Interviewer: What is the target?

Designer: A ribbon-helix-helix domain-containing protein from Azospirillum argentinense, possibly just one domain of it. The site is mostly helical, mixing hydrophobic and charged side chains.

Interviewer: The target sequence is: MVSHQDFERVSRQVRLNRGRTTISLERIYWQELEDIAHLSGWPMRRLLIAIERECQNALSNEGKKGRFNFSSALRVWFFDYRRR

The starting design, a 94-residue minibinder, is: DDDDDAVILATILLVAALMRLRPTSADEVISAVYELAERASKRTGEPFSVRLVERSPDGRSVVVEIKVKDYLFRLTFTKGDGEPRFRLEMRRIR

A model of the two together, with the target as the first chain:
């Protein structure tokens, strides 16, 4: 059952390899990222960089370049990861 | 080592997916790990091999090894009197 707090948009500024970026995601997504980071023992930054690289590689393989919104990419990544 | 993060992440996600299945026995864990490892291999393009290291006769514990590239992951499942537990250890083997 989703709760009201799951829909709360949370923005965090993080430093990725390409520089500082703001990631805005609903709290339910941040909770999932925190759970994955905890399981891996990775800092959140390392986890986000690994996901970004995966997303960038997928877009590059399809010939799309220059249009990269990481918050949107994260939501797509989560959907793909969960649906398997 | 940063280049290897993709297979490490895929393995972490494999274990997370396994935990979501809420397996209640070693046999369920074994079956799920083989299936999830095959999916991880397709996602990453790298072969994931799975080896059963040990399984308790009462089905309450199992140790499984997952090997991908130069990394060996040891997954331990234990179901004692309380909540089931998973433990994941990683080491580089070259």
């Amino acid at each position: 059952m989703v709760s009201h707090q799951d829909f709360e948009r949370v923005s965090r500024q993080v430093r990725l390899n390409r520089g500082r970026t703001t990631i805005s995601l609903e709290r339910i997504y941040w909770q999932e990222l925190e759970d994955i980071a905890h399981l891996s023992g990775w800092p959140m930054r390392r986890l986000l960089i690994a996901i970004e690289r995966e997303c960038q590689n997928a877009l590059s393989n399809e010939g799309k370049k220059g249009r990269f919104n990481f918050s949107s990419a994260l939501r797509v990544w989560f959907f793909d990861y969960r649906r398997r | 080592d940063d280049d290897d993060d993709a297979v490490i992440l895929a393995t972490i996600l494999l274990v997370a997916a396994l935990m979501r299945l809420r397996p209640t026995s070693a046999d369920e864990v074994i079956s799920a790990v083989y299936e999830l490892a095959e999916r991880a291999s397709k996602r990453t393009g790298e072969p994931f091999s799975v080896r059963l290291v040990e399984r308790s006769p009462d089905g309450r514990s199992v140790v499984v090894e997952i090997k991908v590239k130069d990394y060996l992951f040891r997954l331990t499942f234990t179901k004692g009197d309380g909540e089931p537990r998973f433990r994941l250890e990683m080491r580089r083997i070259r």

What is the evidence?

Designer: Every structure and effect on binding is computed, reflecting a prediction model's judgment of the interface rather than a measurement. Each round makes replacements in the parent sequence, the best binder design so far.

Interviewer: What does I8E do?

Designer: Ile8, in the binder's first helix, rests against the target's Trp42. The replacement ranks lower, with no reliable pose. A carboxylate is probably a poor partner for that aromatic ring.

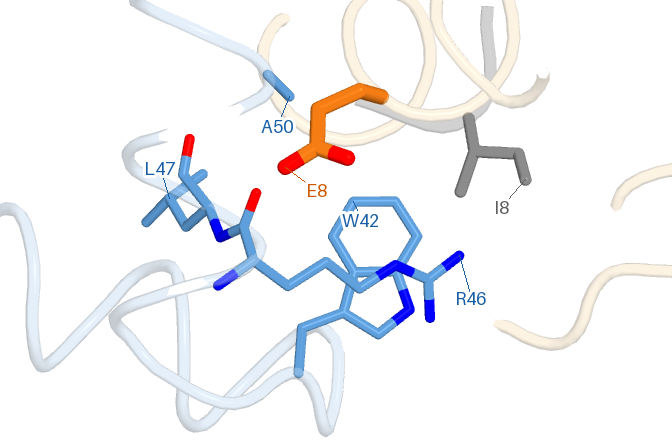
I8E near target Trp42 and Arg46, with the old side chain gray, the new one orange and target residues blue. The close-ups each come from a single predicted structure, whose polar contacts are dashed; the text follows the consensus of the predictions, so the two can differ.

Interviewer: And R20I?

Designer: Arg20 forms a salt bridge with target Glu32, hydrogen-bonds to Tyr81 and lies against Arg82 despite their like charges. The predicted loss is large, and the pose uncertain. Isoleucine presumably lacks the charge and reach to engage Glu32.

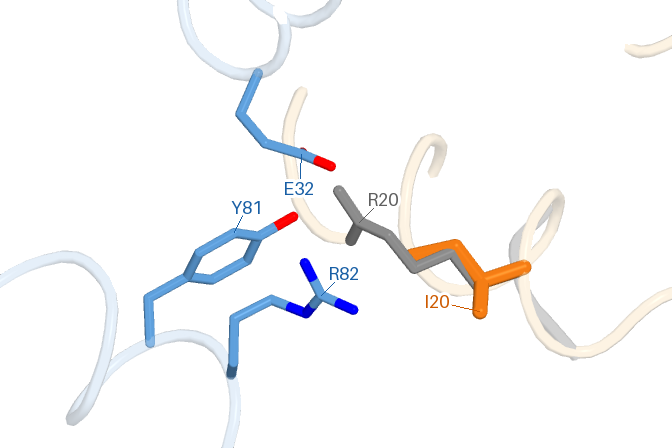
R20I overlaid on the earlier pose, with target Glu32, Tyr81 and Arg82.

Interviewer: What about D5W, V15L and R20L?

Designer: Asp5 touches target Trp42 and pairs with Arg46, Val15 meets target Leu39, and Arg20 bridges to Glu32. This ranks far lower, without a dependable pose. Losing salt bridges could explain it, but the replacements cannot be judged separately.

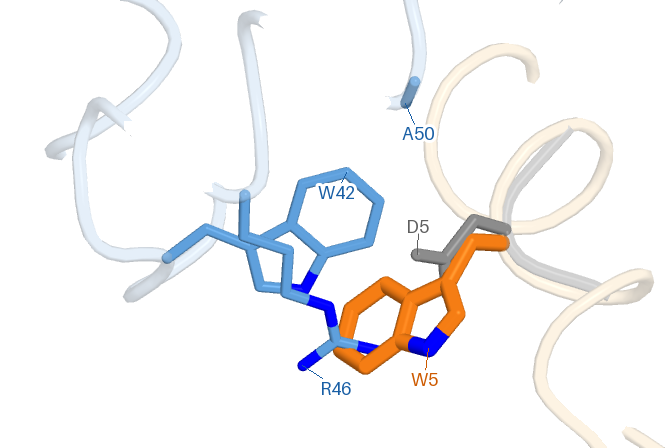
D5W overlaid on the earlier pose, with target Trp42, Arg46 and Ala50.

Interviewer: How do I8H, L13I and R43E fare?

Designer: Ile8 contacts target Trp42, and Leu13 nestles against target Ile36, Trp77 and Tyr81. Arg43, in the binder's second helix, pairs with target Glu54 and Asp80, near Arg84. The modelled interface deteriorates sharply, leaving no trustworthy pose. Altered packing or an acid facing acids could be responsible.

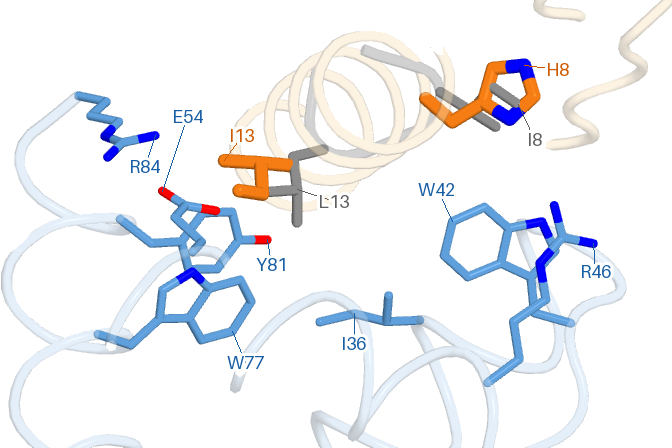
L13I and I8H with target Ile36, Trp42, Trp77 and Tyr81.

Interviewer: What happens with A16S?

Designer: Ala16 only brushes target Leu39 and Tyr81. The ranking is essentially unchanged, so the parent sequence stays. Serine also grazes target Ile36, while binder Arg39 hydrogen-bonds to target Arg84's backbone and binder Arg43 meets Tyr81. Either small side chain seems to fit.

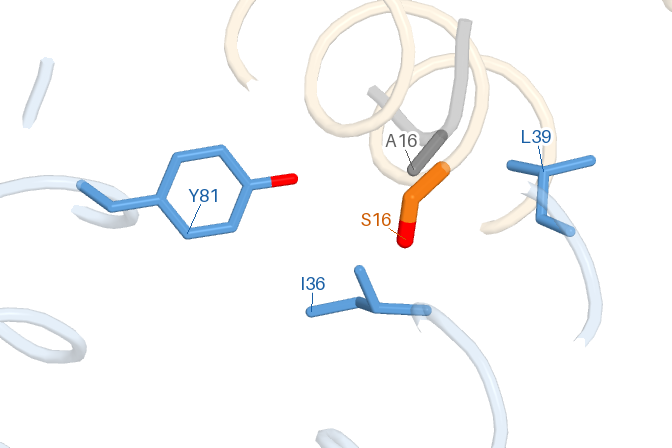
A16S with target Ile36, Leu39 and Tyr81.

Interviewer: And L9E?

Designer: Leu9 sits against target Trp42 and Ala50. The variant is expected to be a much weaker binder and has no convincing pose. Burying a charge in this hydrophobic patch is probably costly.

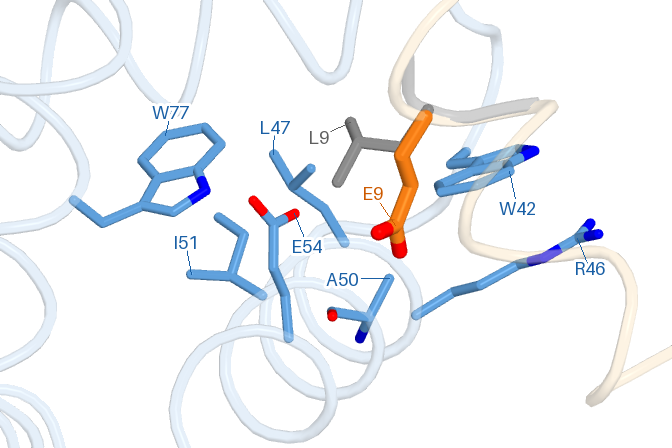
L9E overlaid on the earlier pose, with target Trp42, Ala50 and Ile51.

Interviewer: What of D5K, L9F and I12V?

Designer: Asp5 and Leu9 both touch target Trp42, with Asp5 also bridging to Arg46 and Leu9 meeting Ala50. Ile12 covers target Leu39 and Ser40. A large predicted loss follows, with the pose unresolved. Lysine might repel Arg46, phenylalanine crowd its neighbours, or valine leave a gap.

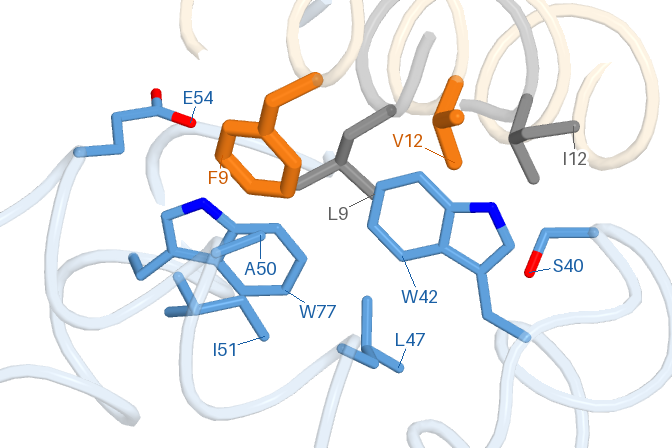
L9F and I12V with target Ser40, Trp42 and Ala50.

Interviewer: What about R43V alone?

Designer: Arg43 makes salt bridges to target Glu54 and Asp80. The variant ranks far lower and cannot be placed reliably. Short, uncharged valine probably leaves this polar region without a partner.

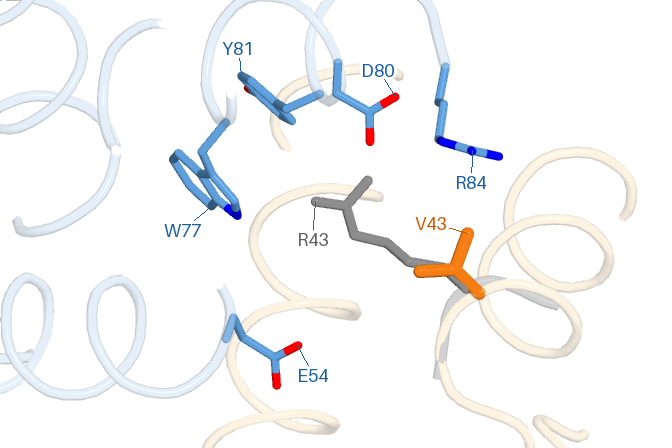
R43V with target Glu54, Asp80 and Arg84.

Interviewer: And D3N, L13N and R39K?

Designer: Asp3 pairs with target Arg53, Leu13 contacts target Ile36, Trp77 and Tyr81, and binder Arg39 skims target Arg84. It is a predicted loss, with no credible pose. Polar asparagine in Leu13's hydrophobic site is one suspect, though nothing isolates it.

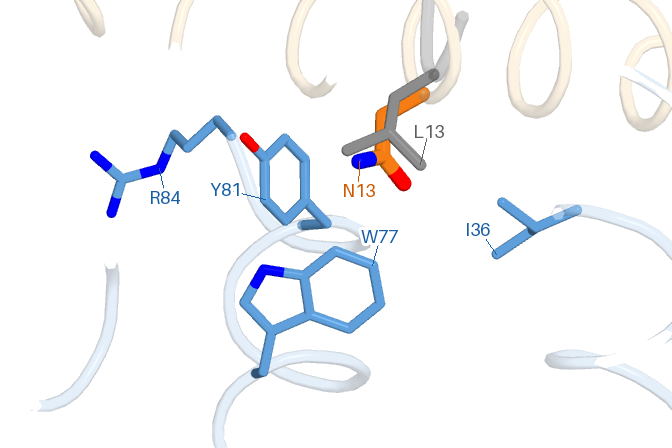
L13N with target Ile36, Trp77 and Tyr81.

Interviewer: How about L9M, I12L and L13F?

Designer: The original residues cover the target's hydrophobic stretch, including Trp42, Leu39 and Trp77. The modelled interface deteriorates badly, and no firm pose emerges. All the replacements are hydrophobic, so shape probably matters too.

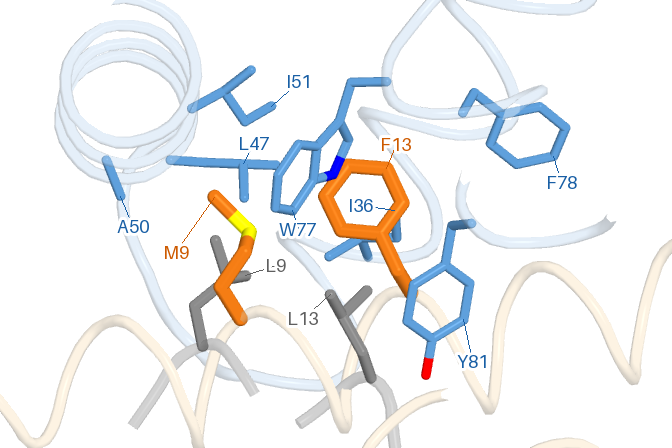
L9M and L13F with target Ile36, Ala50, Trp77 and Tyr81.

Interviewer: What does A10Q do?

Designer: Ala10, in the first helix, has no lasting target contact. This is a predicted gain and becomes the parent sequence. Gln10 hydrogen-bonds to target Glu54 and Arg84, plausibly because its amide both donates and accepts. Binder Arg43 loses its bridges to Glu54 and Asp80, so those appear dispensable here.

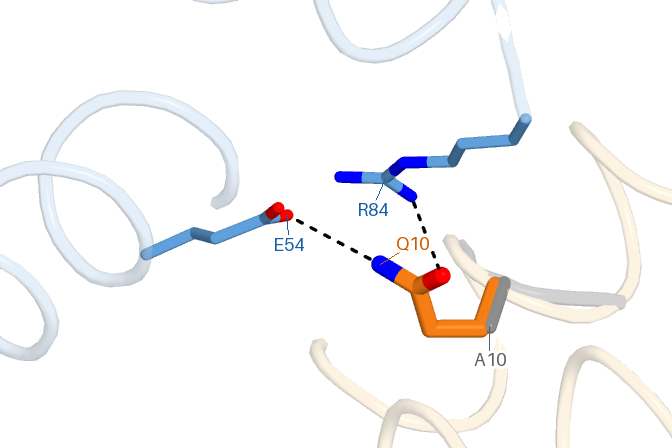
A10Q with target Glu54 and Arg84.

Interviewer: And D5E?

Designer: Asp5 lies against target Trp42 and pairs with Arg46. The replacement ranks far lower. Glu5 bridges to target Arg46 and Arg53, and binder Asp2 also pairs with Arg53, but position 5 leaves Trp42. That packing may matter more than additional salt bridges.

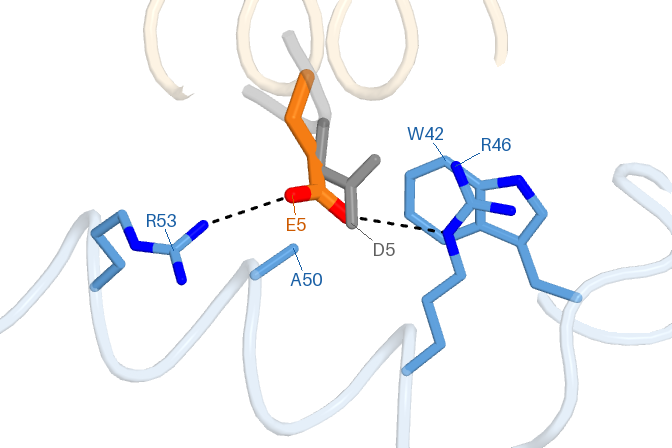
D5E with target Trp42, Arg46 and Arg53.

Interviewer: What about M19K?

Designer: Met19 leans on target Leu39. The variant is expected to be a weaker binder. Lysine hardly reaches Leu39, likely because its charged tip prefers water.

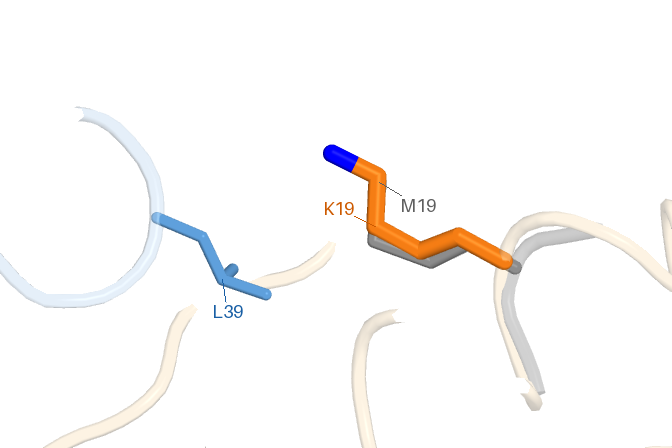
M19K with target Leu39.

Interviewer: How do A6D, L36K and E89R fare?

Designer: Ala6 in the binder's first helix, Leu36 in its second and Glu89 in a strand all lack persistent target contacts. The modelled interface improves, and all three carry forward. Lys36 hydrogen-bonds to target Arg84's backbone, and binder Met90 now meets target Leu39, while Asp6 and Arg89 stay unengaged. The lysine may contribute, but the credit cannot be divided.

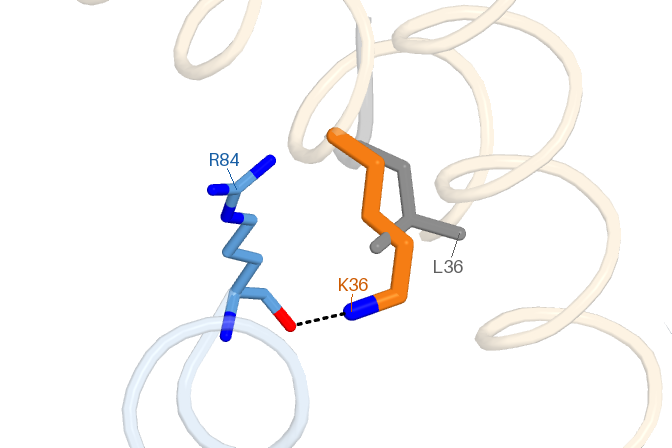
L36K with target Arg84.

Interviewer: And A17L?

Designer: Ala17, in the first helix, just grazes target Arg84. The replacement ranks higher and joins the parent sequence. Leu17 settles against target Tyr81, Arg82 and Arg84, although binder Arg20 loses its hydrogen bond to Tyr81. Leucine probably fills space beside the ring and the arginines' nonpolar stems.

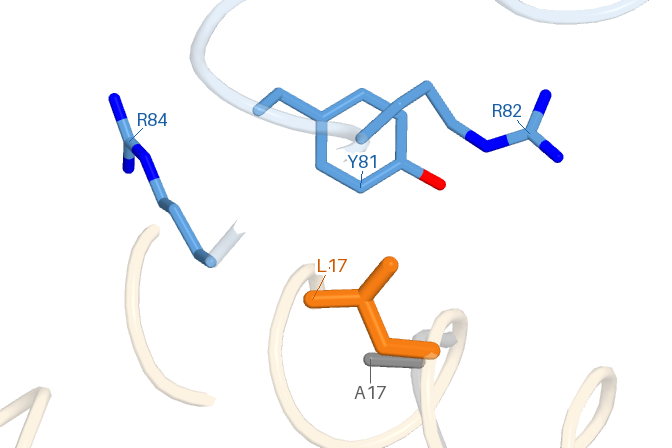
A17L with target Tyr81, Arg82 and Arg84.

Interviewer: What happens with K36Y?

Designer: Binder Lys36 hydrogen-bonds to target Arg84's backbone. The predicted loss is large. Tyrosine makes no stable contact, and binder Arg43 stops packing against Arg84. A flexible, positive donor seems to suit this end of the target chain better than a ring.

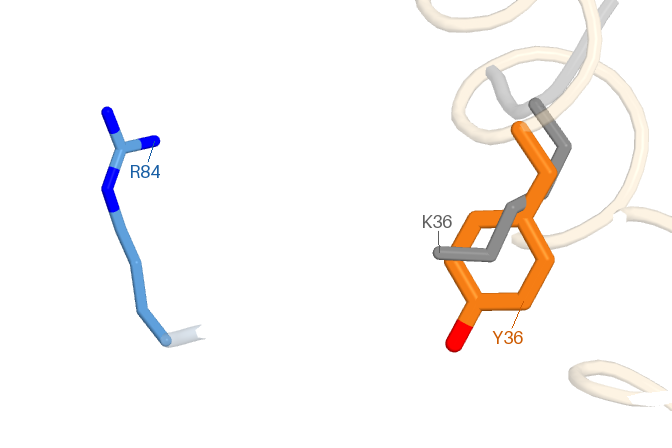
K36Y with target Arg84.

Interviewer: And D2R, D5F and R43M?

Designer: Asp2 has a backbone hydrogen bond with target Arg53, Asp5 engages Trp42 and Arg46, and Arg43 rests on target Arg84. The combination ranks far lower, its pose in doubt. Trading acids for arginine and phenylalanine near target arginines may hurt, as may losing Arg43.

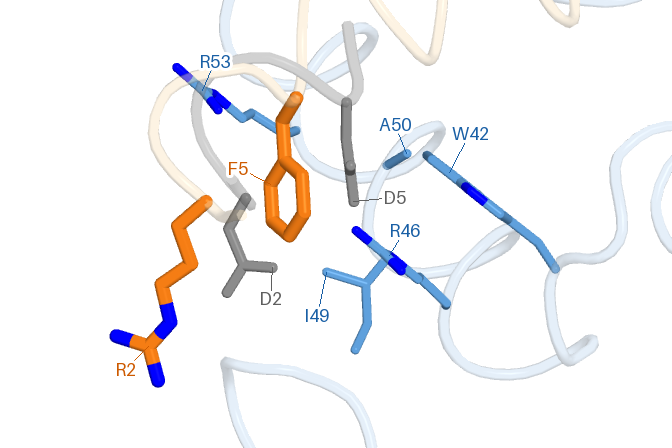
D5F and D2R with target Trp42, Arg46 and Arg53.

Interviewer: Which design is best overall?

Designer: The one carrying A6D, A10Q, A17L, L36K and E89R. It ranks far higher than the start, with a confidently predicted interface.

Its sequence is: DDDDDDVILQTILLVALLMRLRPTSADEVISAVYEKAERASKRTGEPFSVRLVERSPDGRSVVVEIKVKDYLFRLTFTKGDGEPRFRLRMRRIR

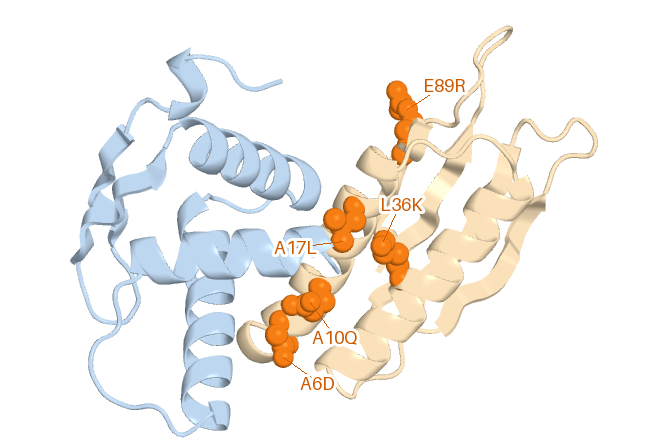
The final complex, with the target pale blue, the binder pale orange and side chains that differ from the start as orange spheres.

Interviewer: What does this target want from a binder?

Designer: The predictions favor a helix with a well-fitted hydrophobic face. Binder Ile8 and Leu9 cover target Trp42; Ile12, Val15 and Met19 cover target Leu39; and Leu13 and Leu17 meet target Tyr81. Positions 12, 13 and 15 change only in combinations, so their individual preferences are less certain.

Around that face, they favor a short acid at binder position 5 for target Arg46, glutamine at 10 for Glu54 and Arg84, and arginine at 20 for Glu32. From the second helix, Lys36 and Arg43 meet target Arg84.

They disfavor charges at binder positions 8, 9 and 19, a longer acid at 5, branched hydrophobic residues at 20 or 43, and tyrosine at 36. Additional salt bridges alone do not guarantee a predicted gain.